Mutating a nanobody against a MazF-family toxin

The starting design was a 121-residue nanobody directed at the MazF-family toxin of a Limosilactobacillus toxin-antitoxin system. All structures and changes in binding described here were predicted, not measured.

Target: MSKEYYCQGDVLYFDFGALEGNEIGGIRPAVVLSTNAYNKHTQSLIVLPVTTRGTNFNCYVPLYGYKNVHGRVNTAQIYSFSTDRARSLPIDHLTFEDFRRIRLKTMENIL

Starting nanobody: QVQLQESGGGLVQPGGSLRLSCAASGRTFNIDFMSWFRQAPGKEREFVATALWDSDSAFYADSVQGRFTVSRDNAKNTVYLQMNSLKPEDTAVYYCAIRILLGGRRSPVYWGQGTQVTVSS

Predicted structure:
């Protein structure tokens, strides 16, 4: 009886469902963008999916040096979903530097 | 309200195998996922594997991929961790954790007490 919510910067397996272009598998790593307060009070997460595709899109931010997560964060696919879609506890947590880069890139897509 | 009991730990030589079990009792009809974590002395608890209850999908930490396998017995509400090709780095207390659905809503995560695995020559 320890954790009640996911934290900003956590990486976990998350069920994105049947999405166009990403439908195969449906379950992939996700980065939690939303704040701890949001996550705790809403029982929802704002997340970005991680993909292993080799395409070098400007909106993708690569992740290096983590124990488990590999690939690129797709900062153009912002989803607000229930935490019920989580399929694991956190498997990694982003460094401050990587999270800041990802947040900036995400904001650039909507400013 | 849900209780977890890990078993199967012990002392084993490098290259050996162990099979851990995690049995859930209480109100466990709608298990969402069941995960294994481990914690070595002086280190943070780290992810090992997760098994989805309603599919064949399982996910593994890089450090155990290809050596560990998760399986489940739905009739017994039990998940297993088969650990092969064990290394000294696998020495840790292994914890089982579950999340259940209660009336379609996510429960808190429940943790077991842990079982010690020691890999030493």
């Amino acid at each position: 009886m320890s954790k009640e919510y996911y934290c900003q910067g956590d990486v976990l397996y998350f069920d994105f469902g049947a999405l166009e272009g990403n439908e195969i598998g449906g379950i992939r790593p996700a980065v939690v963008l939303s704040t701890n307060a949001y996550n705790k009070h809403t029982q929802s997460l704002i997340v970005l999916p991680v993909t292993t595709r080799g395409t070098n899109f400007n909106c993708y931010v690569p992740l290096y040096g983590y124990k488990n997560v590999h690939g690129r964060v797709n900062t153009a696919q912002i989803y607000s979903f229930s935490t019920d879609r989580a399929r694991s506890l956190p498997i990694d947590h982003l460094t401050f530097e990587d999270f800041r880069r990802i947040r900036l890139k995400t904001m650039e897509n909507i400013l | 309200q849900v209780q977890l009991q890990e078993s199967g730990g012990g002392l084993v030589q490098p290259g050996g195998s162990l099979r851990l079990s995690c049995a859930a009792s209480g109100r466990t009809f709608n298990i969402d996922f069941m995960s294994w974590f481990r914690q070595a002395p002086g280190k943070e608890r780290e992810f090992v594997a997760t098994a989805l209850w309603d599919s064949d999908s399982a996910f593994y930490a890089d450090s155990v991929q290809g050596r560990f396998t998760v399986s489940r017995d739905n009739a017994k509400n039990t998940v297993y961790l088969q650990m092969n090709s064990l290394k000294p780095e696998d020495t840790a207390v292994y914890y089982c954790a579950i999340r259940i659905l209660l009336g379609g809503r996510r429960s808190p995560v429940y943790w077991g007490q842990g079982t010690q695995v020691t890999v030493s020559s």

Numbering runs sequentially along each chain, without an antibody scheme. The nanobody sat against the target's 86–90 loop: its Phe33, Thr50 and Leu52 met Arg87 or Ser88, while its Phe37, Val109 and Trp111 gathered around Leu89. Binder Phe47 and Phe59 lay on target Tyr13 and, respectively, Ile91 and Ile27. Binder Glu46 and Asp62 reached target Lys67, Asn68 and His70. In CDR3, Arg99 hydrogen-bonded to the backbone of target Thr83, Asp84 and Ala86. Each variant was built from and compared with the template, the best design so far.

1. Binding with Arg99Ser was predicted to worsen sharply. The model could no longer place the nanobody with confidence. Serine was probably too short to reach the target backbone that arginine had bonded to.

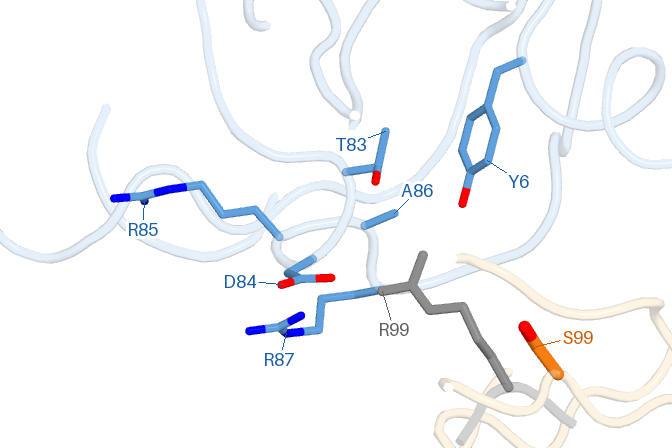
Arg99Ser near target Thr83, Asp84, Ala86 and Arg87, with the old side chain gray, the new one orange and target residues blue. The close-ups each come from a single predicted structure, whose polar contacts are dashed; the discussion ignores those that don't recur across predictions.

2. The Val109Ala variant was predicted to bind better, and became the template. This CDR3 residue still touched target Leu89 and added a backbone hydrogen bond to target Glu4, though binder Arg99 lost its bond to Ala86. The smaller side chain may have let the backbone settle differently.

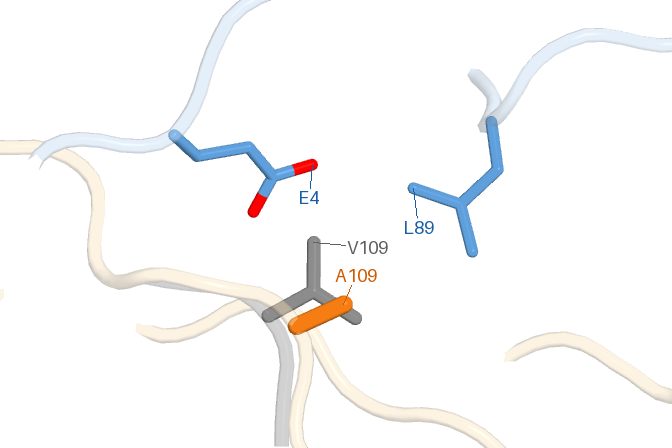
Val109Ala with target Glu4 and Leu89.

3. The computed verdict on Phe59Leu+Arg106His was reduced binding. In CDR2, leucine kept phenylalanine's partners, target Tyr13 and Ile27. In CDR3, Arg106 had made no consistent contact in this template, whereas histidine rested on target Thr83 and bonded to its backbone. Binder Asp62 lost its backbone bond to target Asn68. This variant alone could not separate the mutations' effects.

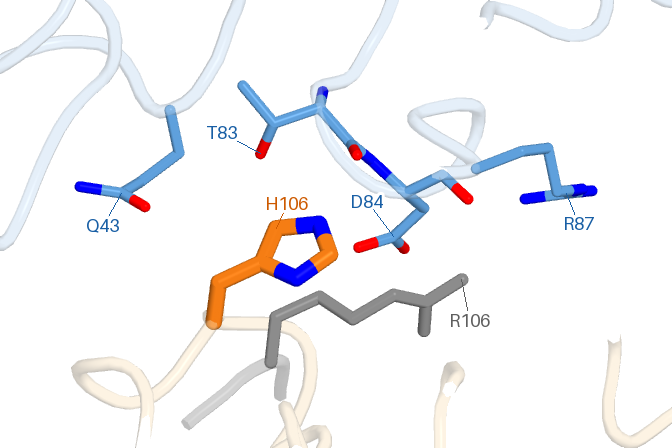
Arg106His near target Gln43, Thr83, Asp84 and Arg87.

4. Predicted binding after Phe33Tyr was far worse than the template's. The CDR1 phenylalanine had lain against target Arg87, Ser88 and Leu89, and tyrosine lost Leu89. Its hydroxyl perhaps fitted poorly beside that hydrophobic side chain.

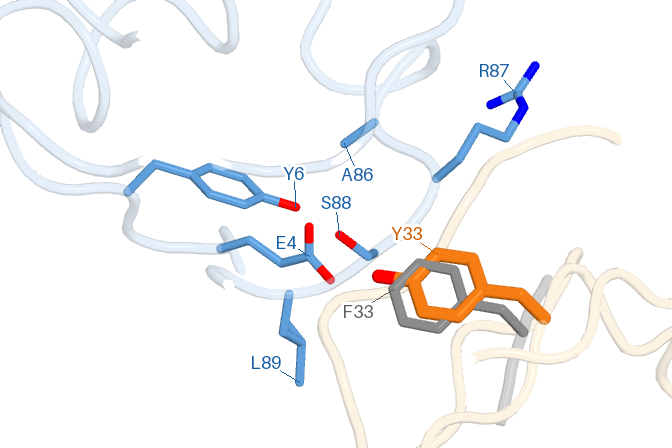
Phe33Tyr with target Arg87, Ser88 and Leu89.

5. Applied alone, Phe59Leu was predicted to be very detrimental. Leucine again touched target Tyr13 and Ile27, but probably covered them less well than a flat ring. Binder Asp62 again lost its bond to target Asn68, while binder Glu46 gained packing against Lys67. The milder loss in variant 3 suggested that Arg106His had partly compensated.

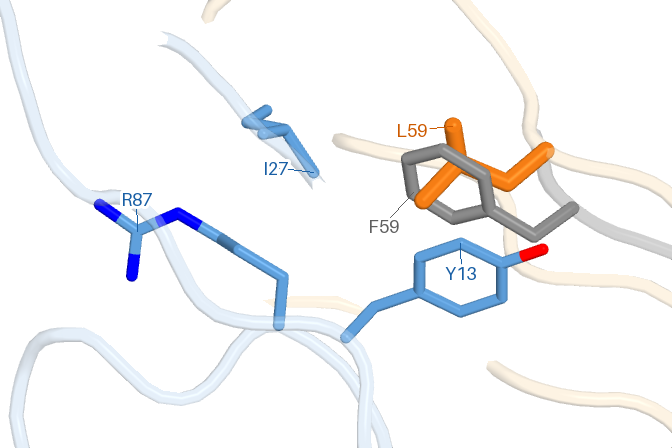
Phe59Leu with target Tyr13, Ile27 and Arg87.

6. Next to the template, the Arg99Leu variant was expected to bind far worse. Arginine had here been hydrogen-bonded to target Tyr6, which leucine's side chain could not do, and no reliable pose emerged. Hydrophobic bulk seemed no substitute for a long hydrogen-bond donor.

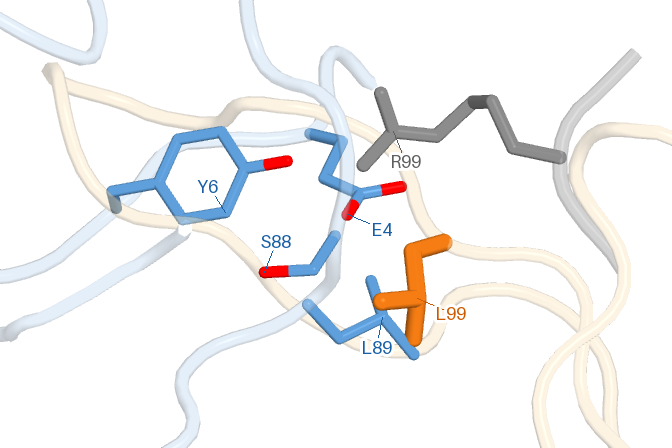
Arg99Leu laid onto the template's pose, near target Glu4, Tyr6, Ser88 and Leu89.

7. Modelled binding with Phe33Thr+Phe59Met fell steeply. The mutations removed one ring from target Arg87, Ser88 and Leu89 and another from Tyr13 and Ile27. The nanobody's placement became uncertain, and either loss could have been responsible.

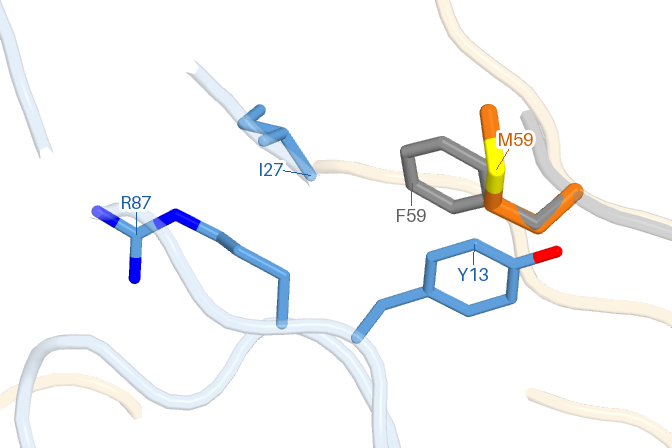
Phe59Met laid onto the template's pose, near target Tyr13, Ile27 and Arg87.

8. The Gly104Glu variant came out as a weaker predicted binder. Both residues only grazed target Asp84, while binder Arg99 traded its bond to Tyr6 for one to the Ala86 backbone. Acid near acid, or lost glycine flexibility in CDR3, may have mattered, but the contacts did not settle it.

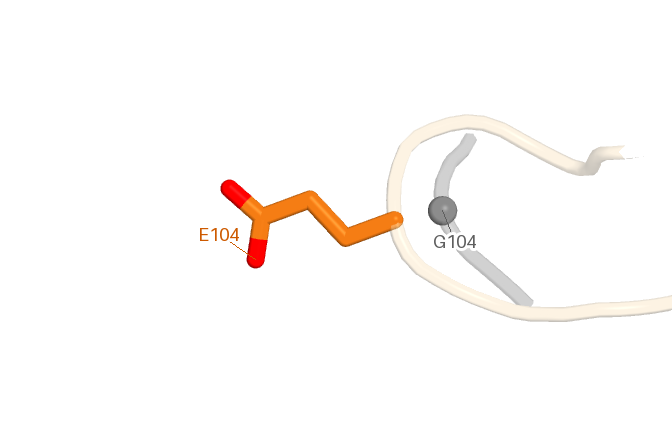
Gly104Glu, with no target residue close enough to be drawn.

9. For Phe59Tyr+Ala97Leu, the computed verdict was greatly reduced binding. The first mutation added a hydroxyl to the ring on target Tyr13 and Ile27. The second enlarged a residue at the base of CDR3 that had just brushed target Leu89. Crowding at either spot was plausible, but without a trustworthy pose neither could be singled out.

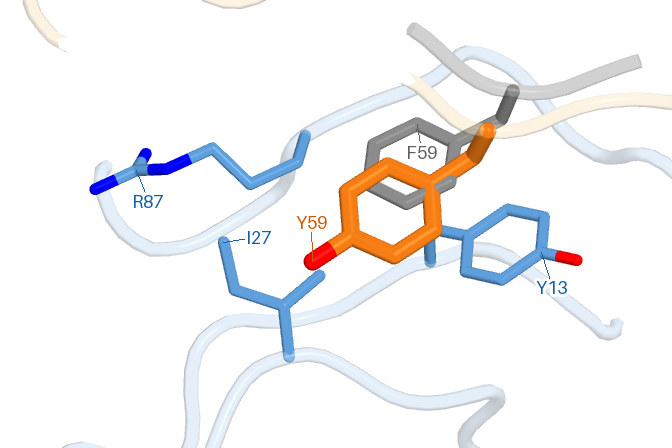
Phe59Tyr with target Tyr13, Ile27 and Arg87.

10. After Phe59His, predicted binding fell far below the template's. Histidine still lay against target Tyr13 and Ile27, and binder Arg99 gained packing on Tyr6. Keeping a ring was therefore not enough, probably because this smaller, polar one suited the hydrophobic patch poorly.

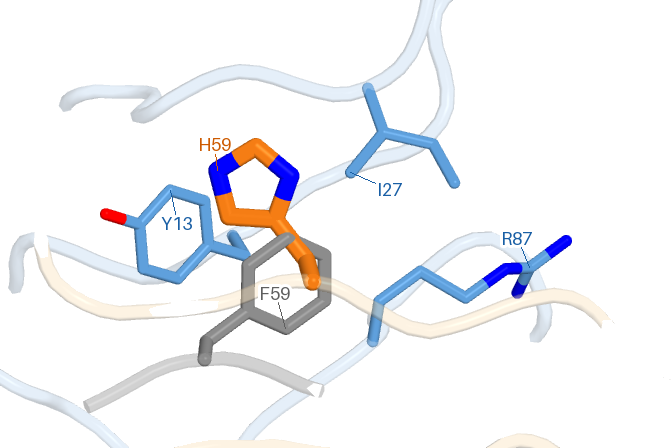
Phe59His with target Tyr13, Ile27 and Arg87.

11. Leu52Phe+Arg99Lys was predicted to be strongly detrimental. In the template, Leu52 of CDR2 had leaned on target Arg87 and Arg99 had bonded to target Tyr6, whereas the variant had no dependable pose. Lysine kept the charge without arginine's forked hydrogen-bonding group, but the larger residue at 52 could also have been responsible.

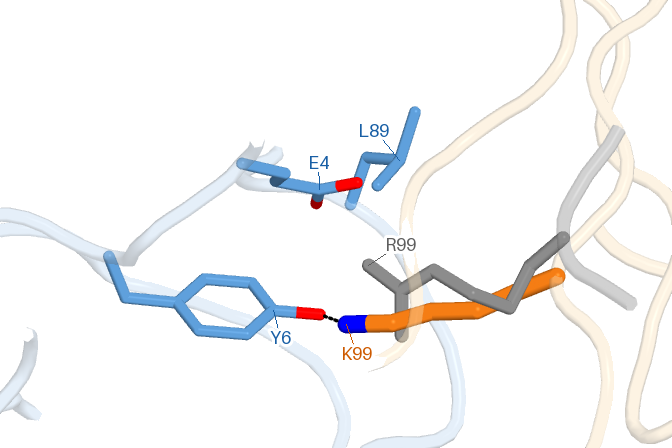
Arg99Lys with target Glu4, Tyr6 and Leu89.

12. Compared with the template, the Pro108Gln variant was expected to bind better, and it was carried forward alongside Val109Ala. Both proline and glutamine merely skimmed target Ser2 and Glu4. Binder Arg99 lost its bond to target Tyr6, and binder Ala109 its packing on Leu89. The contacts did not explain the gain, though removing proline may have relaxed CDR3.

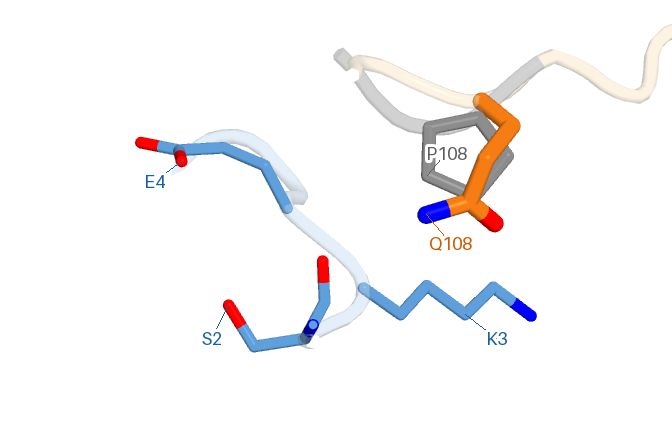
Pro108Gln with target Ser2, Lys3 and Glu4.

13. Binding with Leu52Met worsened in the prediction. Methionine rested on target Arg87 as leucine had, while binder Phe47 gained contact with target Tyr13 and binder Arg99 gained a bond to Thr83. Nothing in these contacts accounted for the loss, but branched leucine may have fitted more snugly.

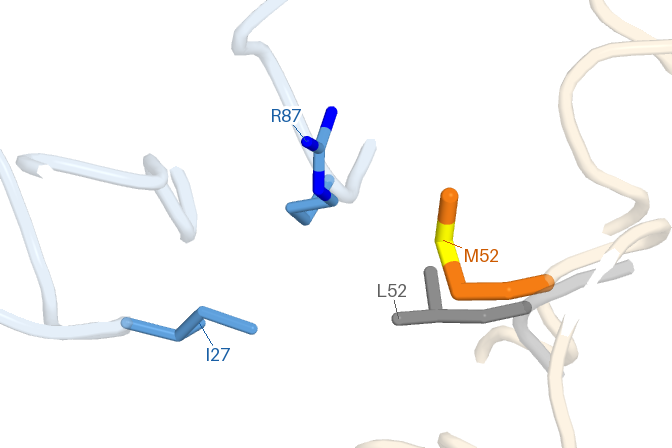
Leu52Met with target Ile27 and Arg87.

14. The Leu52Glu+Arg99Asp variant was modelled as binding far worse. Glu52 touched target Ile27 and formed a salt bridge with Arg87, but approached the like-charged target Asp15. Asp99 lost arginine's bond to the target's Thr83 backbone and hardly reached Tyr6. Binder Asp32, Phe33 and Thr50 gained contacts with target Ala86 or Arg87, yet these apparently did not offset the repulsion, the missing arginine, or both.

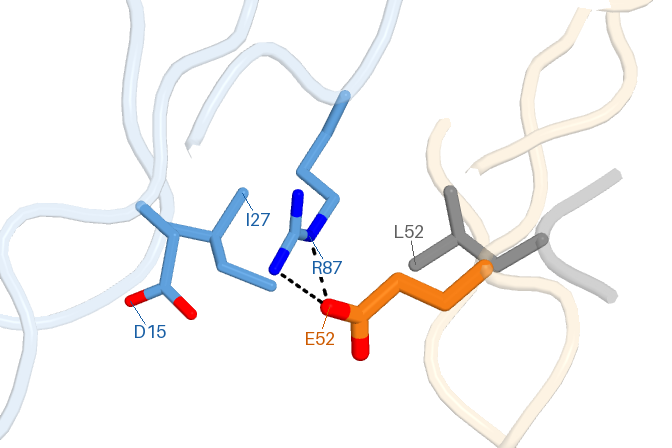
Leu52Glu with target Asp15, Ile27 and Arg87.

15. The predicted verdict on Thr50Gln+Arg99Asn was much weaker binding. Thr50 in CDR2 had only lightly touched target Arg87 and Ser88, while Arg99 had bonded to the target's Thr83 backbone. No convincing pose remained. A short residue at 99 was the likely cause, given variant 1, although Gln50 was never tested alone.

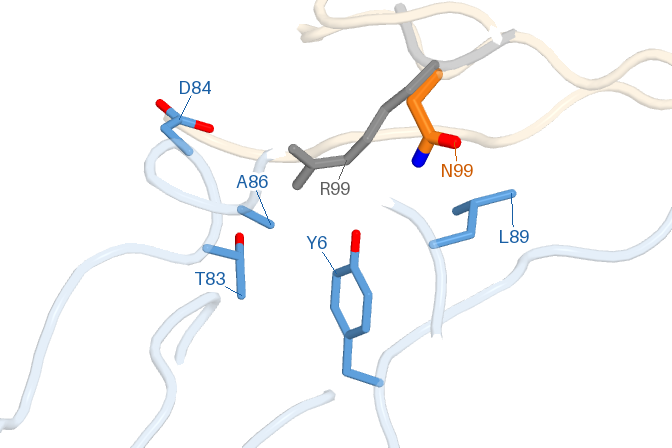
Arg99Asn laid onto the template's pose, near target Tyr6, Thr83, Asp84 and Ala86.

16. Predicted binding after Ala58Thr+Ala109Val was better than the template's, and both mutations were kept. Position 58 in CDR2 made no lasting contact either way. Alanine at 109 had only grazed target Ser2 and Leu89, whereas the restored valine packed against Leu89 and made a backbone bond to Ser2. Binder Asp32 and Asp54 gained salt bridges to target Arg87, and binder Arg99 regained the Ala86 backbone. Neither mutation could be credited alone, but the contrast with variant 2 suggested that the preference at 109 might depend on neighbors such as Gln108.

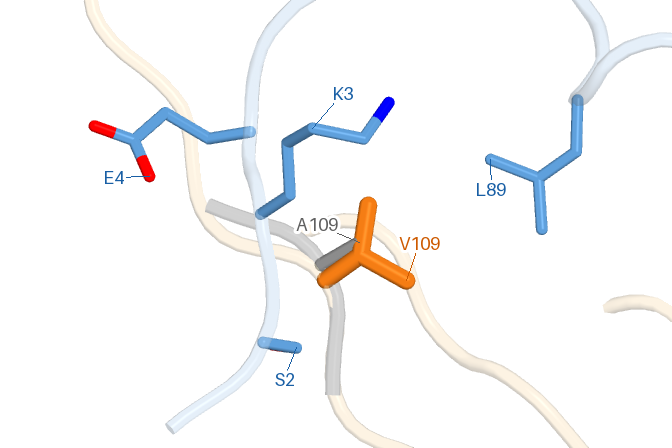
Ala109Val with target Ser2, Lys3, Glu4 and Leu89.

17. Applied to this template, Phe59Val was predicted to be highly detrimental, and left the pose unresolved. Valine was presumably too small to span target Tyr13 and Ile27 as phenylalanine had.

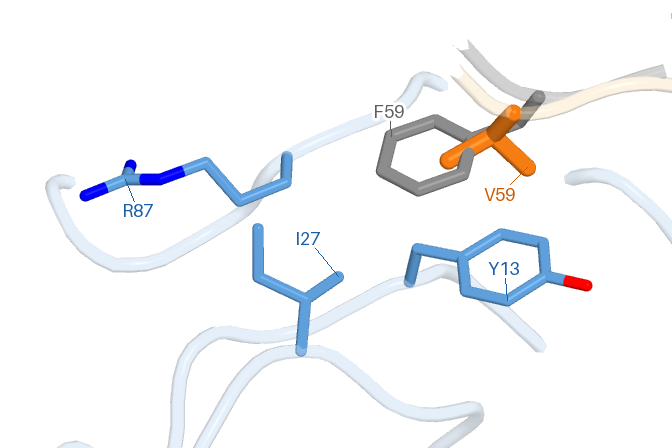
Phe59Val with target Tyr13, Ile27 and Arg87.

The best design overall was variant 16, which differed from the start only by Ala58Thr+Pro108Gln. It was predicted to bind far better than the starting nanobody, with a confidently modelled interface.

Final nanobody: QVQLQESGGGLVQPGGSLRLSCAASGRTFNIDFMSWFRQAPGKEREFVATALWDSDSTFYADSVQGRFTVSRDNAKNTVYLQMNSLKPEDTAVYYCAIRILLGGRRSQVYWGQGTQVTVSS

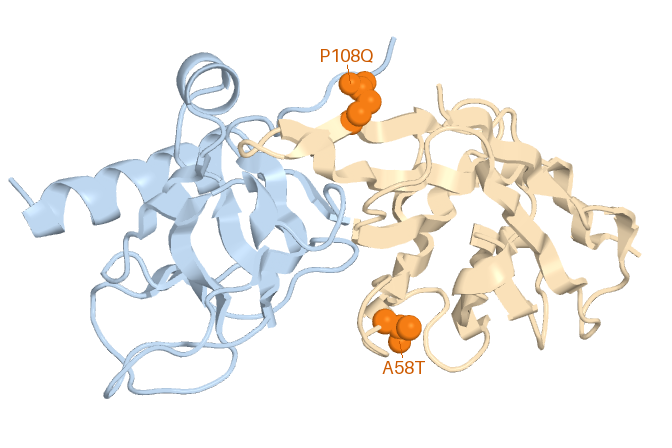
The whole final complex, with the target pale blue, the binder pale orange and the side chains that differ from the start as orange spheres.

Against this target, the predictions favored phenylalanine at binder position 59, covering target Tyr13 and Ile27, and at 33, against Arg87, Ser88 and Leu89. They also favored arginine at 99, within hydrogen-bonding reach of the target backbone around Thr83 and Ala86. Every variant that altered one of these three lost predicted binding.

In the best model, target Arg87 was met by binder Leu52 and the acidic Asp32 and Asp54, and target Leu89 by the hydrophobic Phe37, Val109 and Trp111. Binder Glu46, Phe47, Asp62 and Arg105 added contacts that no mutation tested directly. The gains came with changes at 58, 108 and 109, with glutamine preferred to proline at 108.

The predictions argued against smaller or more polar residues at 59, tyrosine at 33, any tested replacement for Arg99, methionine at 52 and glutamate at 104. They also cautioned against trusting added contacts alone, since several variants gained some and were still predicted to bind worse.